Client: The site I want to bind on the protein component of a gammaproteobacterial ribonuclease P mixes exposed hydrophobic side chains with lysines and arginines. How does a nanobody cover the greasy parts while accommodating so much positive charge?

The target is: MDLGFGRQYRLLTPAHFKRVFDGATCKASGPGILLLARHNDLEHARLGLVIARKSVRHAVDRNRIKRVARESFRHTRAELGNIDIVVLARKGLGELDSAALHTLYGQLWRRLIKAADKHSSRTTGHP

My starting nanobody is: QLQLVESGGGLVQAGGSLRLSCTASGFTFVMGWFRQGPGKEREFVASITLLGIDINYADSVKGRFTISRDNAKNTLYLQMNSLKSEDTAVYYCAAEKTTLADGDLEVSGKEYWGKGTRVTVSS

Backbone model:
Amino acid sequence: MDLGFGRQYRLLTPAHFKRVFDGATCKASGPGILLLARHNDLEHARLGLVIARKSVRHAVDRNRIKRVARESFRHTRAELGNIDIVVLARKGLGELDSAALHTLYGQLWRRLIKAADKHSSRTTGHP
Amino acid sequence: QLQLVESGGGLVQAGGSLRLSCTASGFTFVMGWFRQGPGKEREFVASITLLGIDINYADSVKGRFTISRDNAKNTLYLQMNSLKSEDTAVYYCAAEKTTLADGDLEVSGKEYWGKGTRVTVSS
């Protein structure tokens, strides 16, 4: 159970989001979605979501996007390493069902893992 | 509460250039410029998202105006070139309201507005 761990794995303040926006070193995109990531100084990854109501009009769709993102992130969290990730939902993402969202997030996490490993190797070598 | 402060307005001859600035007191995701000419309703000029990947212009200003932002300074810019008399207006900076709860940043349609800066283009 990780019922008590949800908040520590989340970007909770505007400063957390701004830090990623200002200095993202890795990104991955797909239909209706953009992920930005930046190395953090924590012992784990963190996730934040950005959803414009203009892009995803219905609350049920916004809730599905959020739920699947968090569930998919949880399954991949250990492999993501020490990065802060912002998921930007864009027009079209709300049309995907849960199965399609799980597939999409899985592909995007893998791209971020590869990008983060390459960036880390270039700076100091991989620990 | 977000505050937006515009500057850079003034008097300029037709064909000239001006650069408007707008400083935000805090984090913003979508920002833009609107204008209101004498006897006219407020109209959209340009908008830009935080990352600059979504930029929009009104047809009347395309090719002449360039919107940009410096996120380190929380500042939005509008470079206005080839100015025409019909560009005379009060220019308003706007930003969409965002709310943050438990890692969810929602961008609503509601806007914060600056007080405006006057641009006068003489012929």
């Amino acid at each position: 159970m990780d019922l008590g761990f949800g908040r520590q794995y989340r970007l909770l303040t505007p400063a957390h989001f701004k830090r990623v926006f200002d200095g993202a070193t890795c990104k991955a995109s797909g239909p209706g979605i953009l992920l930005l990531a930046r190395h953090n100084d924590l012992e784990h990854a963190r996730l934040g979501l950005v959803i414009a109501r203009k892009s995803v009009r219905h609350a049920v769709d916004r809730n599905r996007i959020k739920r699947v993102a968090r569930e998919s992130f949880r399954h991949t969290r250990a492999e993501l390493g020490n990065i802060d990730i912002v998921v930007l939902a864009r027009k079209g993402l709300g049309e995907l069902d849960s199965a399609a969202l799980h597939t999409l997030y899985g592909q995007l996490w893998r791209r971020l893992i590869k990008a983060a490993d390459k960036h880390s190797s270039r700076t100091t070598g991989h620990p | 509460q977000l505050q937006l402060v515009e500057s850079g307005g003034g008097l300029v001859q037709a064909g000239g250039s001006l650069r408007l600035s707008c400083t935000a007191s805090g984090f913003t995701f979508v920002m833009g410029w609107f204008r209101q000419g004498p006897g006219k309703e407020r109209e959209f000029v340009a908008s830009i998202t935080l990352l600059g990947i979504d930029i929009n212009y009104a047809d009347s200003v395309k090719g002449r105006f360039t919107i940009s932002r410096d996120n380190a300074k929380n500042t939005l810019y509008l470079q206005m070139n080839s100015l025409k008399s019909e560009d005379t207006a009060v220019y308003y900076c706007a930003a969409e309201k965002t709310t943050l709860a438990d890692g969810d940043l929602e961008v609503s349609g509601k806007e914060y507005w600056g007080k405006g800066t006057r641009v006068t283009v003489s012929s």

Consultant: We can compare each variant with the template, meaning the best design so far. All structures and binding effects here are computed, not measured. Numbering is sequential along each chain, with no antibody scheme.

Client: Would L105K make the nanobody bind any differently?

Consultant: Yes, more weakly, by prediction. Binder Leu105 rests against target Phe17 and Val50, while its backbone hydrogen-bonds to target Leu49 and Ile51. The lysine variant has no reliable pose, but a charge probably fits poorly in that nonpolar spot.

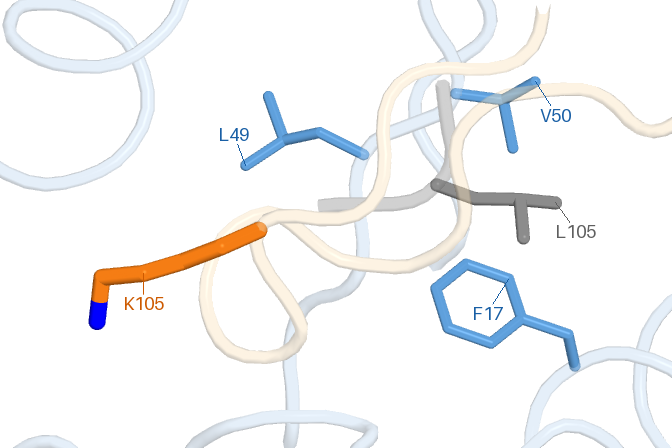
L105K is overlaid on the template's pose, with the old side chain gray, the new one orange, and target Phe17, Leu49 and Val50 blue. The close-ups each come from a single predicted structure, whose polar contacts are dashed; the text counts only contacts that most of the models share.

Client: Before I put F27D on the order sheet, does it hurt binding?

Consultant: Yes, predicted binding suffers. Binder Phe27 lies against Pro14 and Phe21 on a target helix. The aspartate variant cannot be placed with confidence; a small, charged group presumably cannot replace the ring's hydrophobic surface.

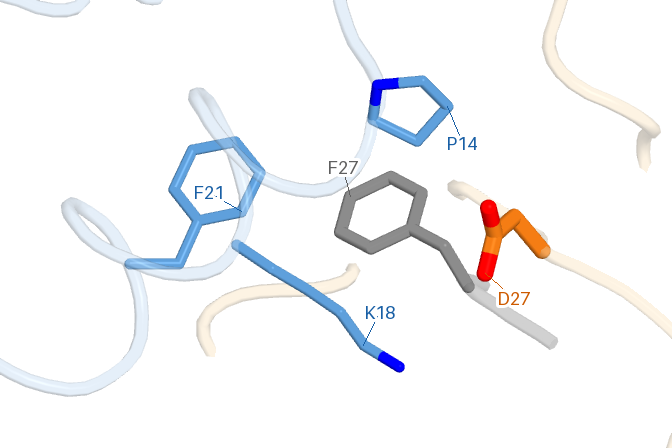
F27D is shown with target Pro14, Lys18 and Phe21.

Client: Is D104T worth synthesizing if I want tighter binding?

Consultant: Yes, likely so, as predicted binding improves. Binder Asp104 forms salt bridges with target Lys66 and Arg70. Threonine still touches Lys66, hydrogen-bonds to Arg70 and adds packing against target Leu49 and Ile51. Nearby, binder Asp102 loses its salt bridge to target Arg7 and gains a backbone hydrogen bond to Arg70. Threonine's methyl and hydroxyl seem to suit this mixed surface, and D104T joins the template.

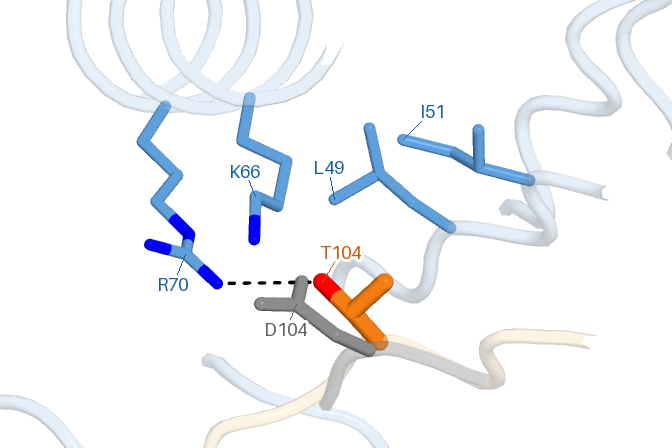
D104T is shown with target Leu49, Ile51, Lys66 and Arg70.

Client: Is binding lost with F29R?

Consultant: Yes, computed binding declines sharply. Binder Phe29 sits among target Phe21, Val50 and Leu88, where helix meets sheet. No dependable pose emerges with arginine, whose charge is probably costly to bury there.

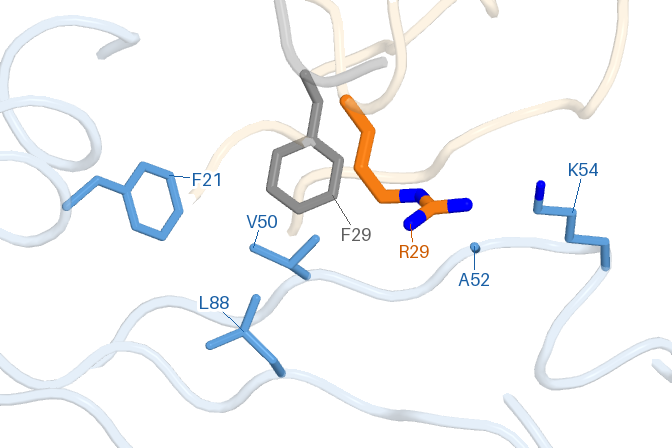
F29R is shown with target Phe21, Val50, Ala52, Lys54 and Leu88.

Client: Could F29M cost the binder some of its grip?

Consultant: No, the modelled grip stays about as before. Methionine retains the contacts with target Phe21 and Val50, though not Leu88. A flexible hydrophobic chain apparently stands in for the ring, but without a gain, the template keeps Phe29.

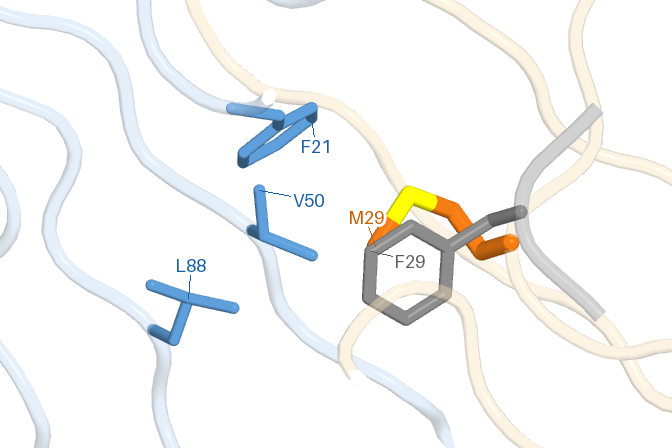
F29M is shown with target Phe21, Val50 and Leu88.

Client: What's the effect of D102I on binding?

Consultant: Negative, in the prediction. Binder Asp102 has a backbone hydrogen bond to target Arg70, whereas isoleucine leans on target Arg10. Binder Glu106 also loses a salt bridge to target Arg62. An acidic residue may suit these arginine-rich surroundings better.

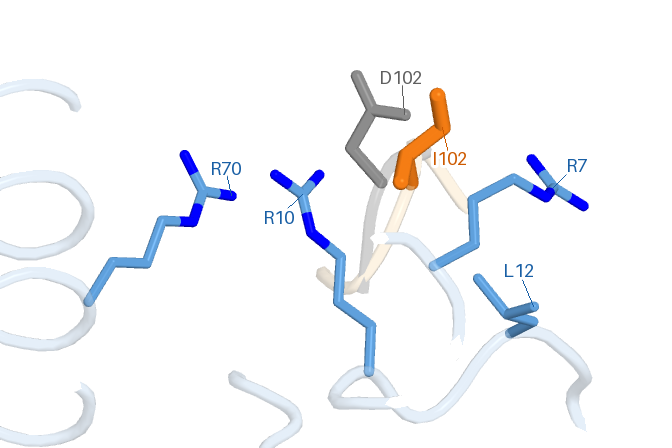
D102I is shown with target Arg7, Arg10, Leu12 and Arg70.

Client: Would the E106P variant bind any differently from the template?

Consultant: Yes, it is predicted to bind far more weakly. Binder Glu106 pairs with target Arg62 and Lys66, and the variant has no trustworthy pose. Proline removes the charge and may also distort the backbone between binder Leu105 and Val107, which both hydrogen-bond along the target's strand.

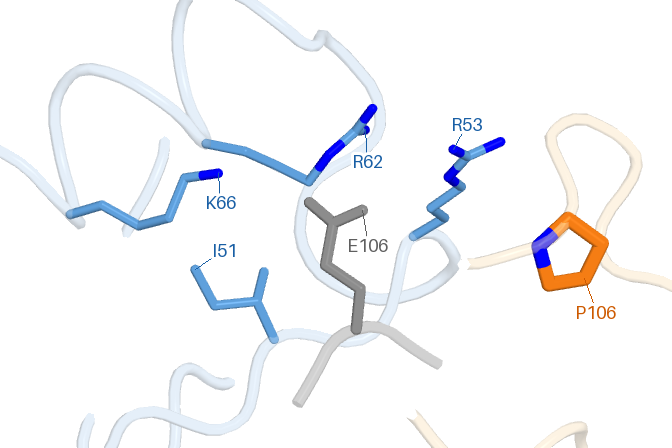
E106P is overlaid on the template's pose beside target Ile51, Arg53, Arg62 and Lys66.

Client: Before I order F27N with F29L, does that pair hurt binding?

Consultant: Yes, binding is expected to suffer. Binder Asn27 keeps the contact with target Pro14 but loses Phe21. Binder Leu29 only grazes target Phe21 and Val50 and no longer reaches Leu88. Thinner hydrophobic coverage is the likely cause, though neither substitution can be blamed alone.

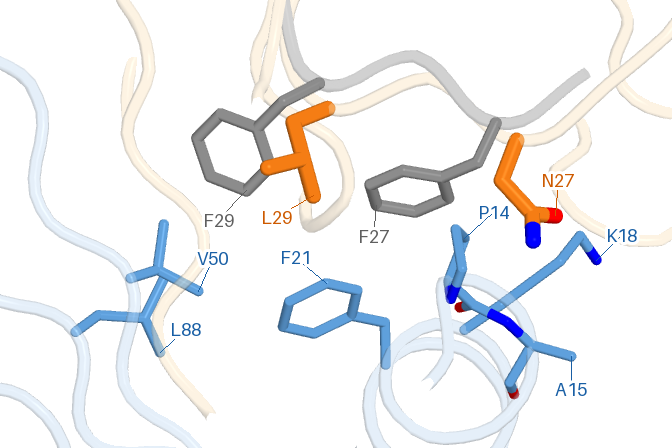
F27N and F29L are shown with target Pro14, Ala15, Lys18, Phe21, Val50 and Leu88.

Client: Is F29W worth making for tighter binding?

Consultant: Probably not; predicted binding looks unchanged. Tryptophan meets target Phe21, Val50 and Leu88 just as phenylalanine does, so the larger ring seems tolerated. Binder Glu106 loses its bridge to target Arg62, which suggests that pairing is dispensable. The template stays as it is.

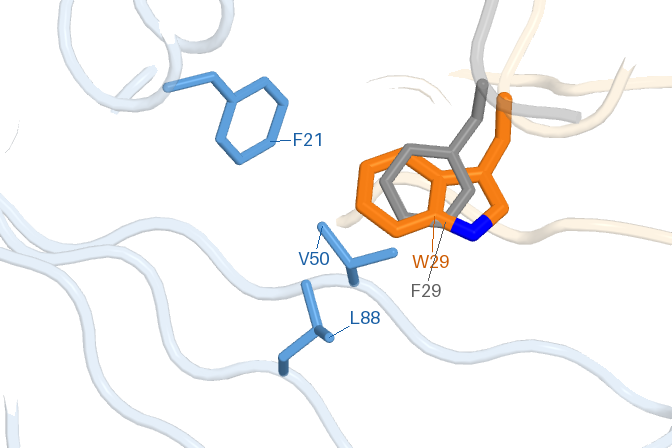
F29W is shown with target Phe21, Val50 and Leu88.

Client: Is binding lost with A101S?

Consultant: No, it's preserved in the model. Binder Ala101 only brushes target Arg70, and serine makes no lasting contact, so little seems to be at stake. Alanine stays.

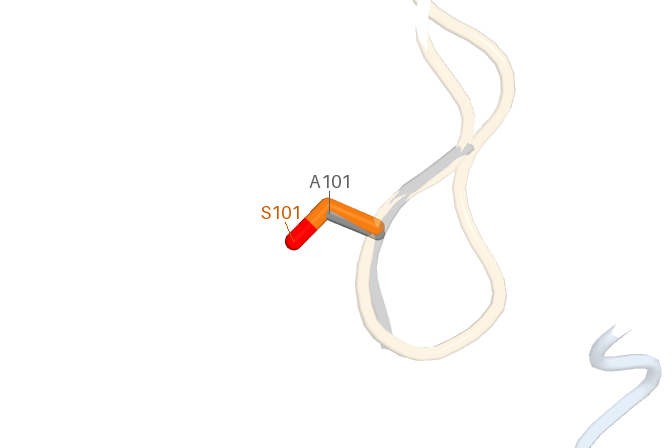
A101S is shown with no target residue close enough to draw.

Client: Could F29Y together with L50I cost some grip?

Consultant: No, the predicted grip tightens greatly. Binder Tyr29 keeps the contacts with target Phe21, Val50 and Leu88, and binder Ile50 touches Phe21 as leucine does. The bridge from binder Glu106 to target Arg62 disappears. These contacts don't explain the gain. The added hydroxyl or altered branching might refine the fit, but neither can be credited separately. Both substitutions enter the template.

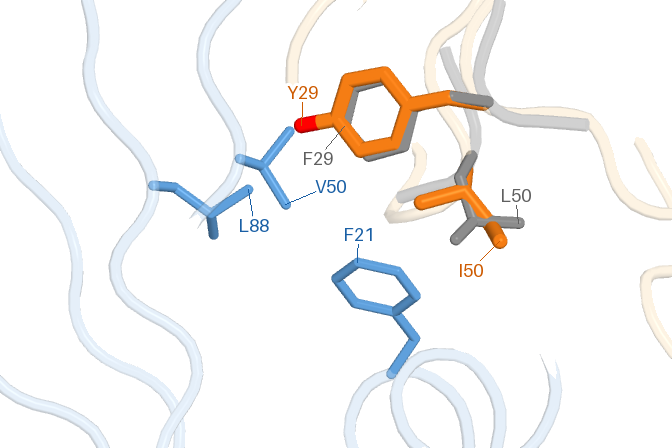
F29Y and L50I are shown with target Phe21, Val50 and Leu88.

Client: What does V107E do to binding?

Consultant: Negative, and the predicted drop is large. Binder Val107 rests on target Ala52 and makes backbone hydrogen bonds with target Ile51 and Arg53. Glutamate keeps the Ala52 contact but loses those bonds, and binder Tyr29 comes off target Phe21. Valine favors an extended backbone, so it probably supports the strand pairing better.

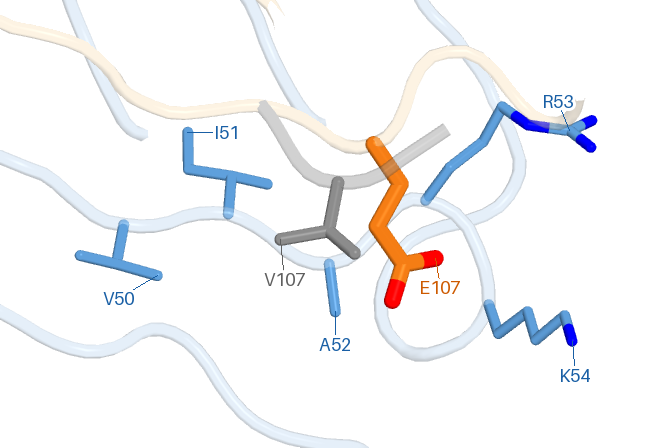
V107E is shown with target Val50, Ile51, Ala52, Arg53 and Lys54.

Client: Would L51Y change how the nanobody binds?

Consultant: Yes, it binds more weakly in the model. In this template, binder Leu51 touches target Phe21 and Leu36, while tyrosine keeps only Leu36. The long, flat ring may fit less well between them.

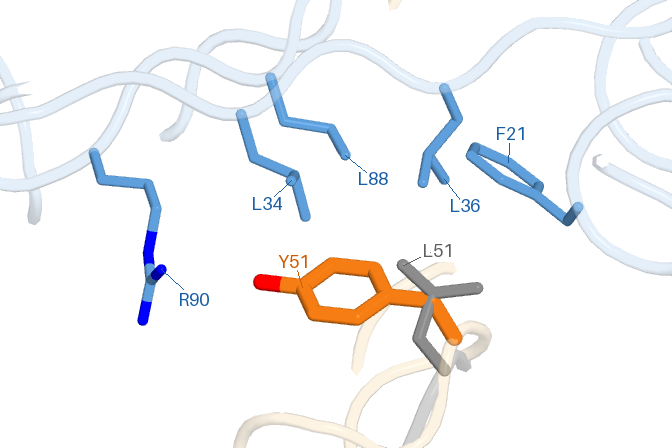
L51Y is shown with target Phe21, Leu34, Leu36, Leu88 and Arg90.

Client: Before K110F goes on the order sheet, does it hurt binding?

Consultant: No, it is actually predicted to help. Neither lysine nor phenylalanine at binder position 110 touches the target consistently, so contacts offer no explanation. Removing a positive charge might ease repulsion from this basic target, or the ring might steady the binder's loop. K110F is carried forward.

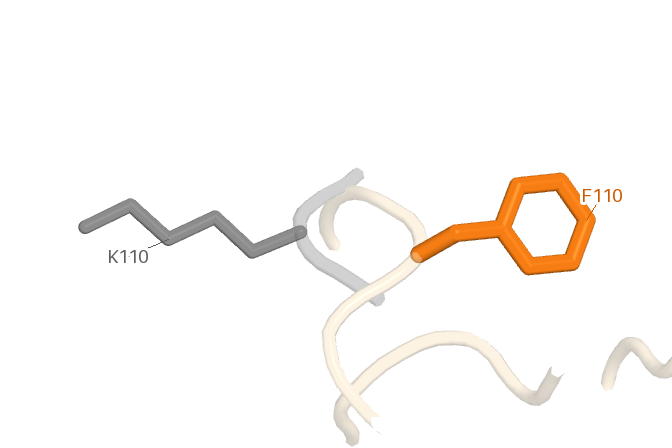
K110F is shown with no target residue near enough to draw.

Client: Is D102Y plus G103A worth synthesizing for tighter binding?

Consultant: No, it is expected to bind far worse. In the template, binder Asp102 has a salt bridge to target Arg10 and a backbone hydrogen bond to Arg70, while binder Gly103 pairs with the backbone of target Leu49. The variant has no convincing pose. The lost charge, the new bulk or the loss of glycine's flexibility could each contribute.

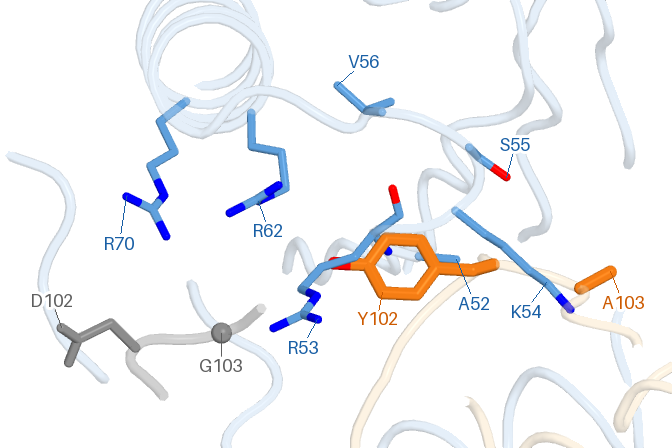
D102Y and G103A are overlaid on the template's pose, with target Ala52, Arg53, Lys54, Ser55, Val56, Arg62 and Arg70.

Client: Is binding lost with D54L and L105Y together?

Consultant: Yes, predicted binding falls steeply. Binder Asp54 forms a salt bridge with target Arg90, whereas leucine finds no stable partner. Binder Tyr105 retains Leu105's packing against target Phe17 and Val50, along with its backbone bonds. The missing bridge is the visible change, but tyrosine's bulk could also matter.

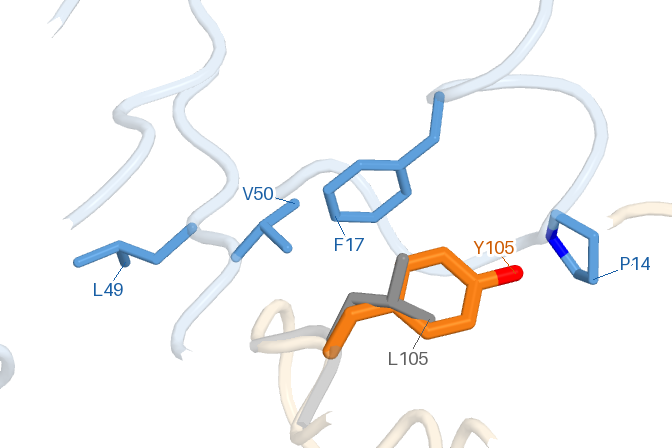
L105Y is shown with target Pro14, Phe17, Leu49 and Val50.

Client: Which design ranks best overall?

Consultant: The one carrying F29Y, L50I, D104T and K110F. It is predicted to bind far better than the start, with a confidently modelled interface.

Its sequence is: QLQLVESGGGLVQAGGSLRLSCTASGFTYVMGWFRQGPGKEREFVASITILGIDINYADSVKGRFTISRDNAKNTLYLQMNSLKSEDTAVYYCAAEKTTLADGTLEVSGFEYWGKGTRVTVSS

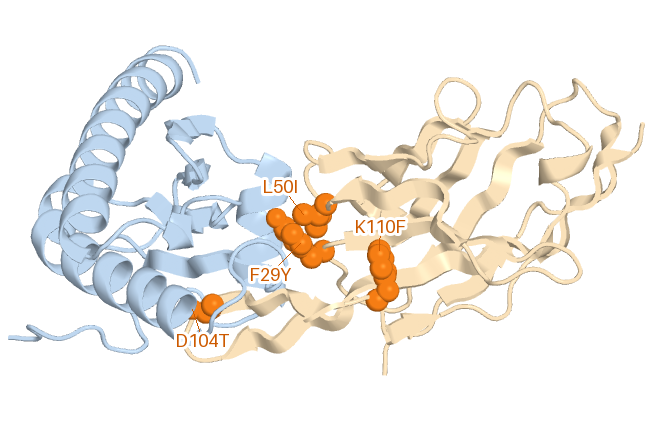
The final complex has the target in pale blue, the binder in pale orange and the side chains that differ from the start as orange spheres.

Client: So what does this target want from a binder?

Consultant: The predictions favor hydrophobic cover around target Phe21: phenylalanine at binder position 27, leucine at 51, and tyrosine at 29 combined with isoleucine at 50. Methionine and tryptophan do about as well as phenylalanine at 29.

They also favor a loop that pairs with the target's strand through the backbones of binder Gly103, Leu105 and Val107, with threonine at 104 serving both nonpolar and polar neighbors. The best design keeps acidic side chains at binder positions 54, 102 and 106, although no variant isolates the value of their charge, and phenylalanine beats lysine at 110 for reasons that remain unclear.

The predictions argue against charges at binder positions 27, 29, 105 and 107, proline at 106 and tyrosine at 51. Even on so basic a target, an acidic side chain appears to be a poor trade for hydrophobic packing or backbone pairing.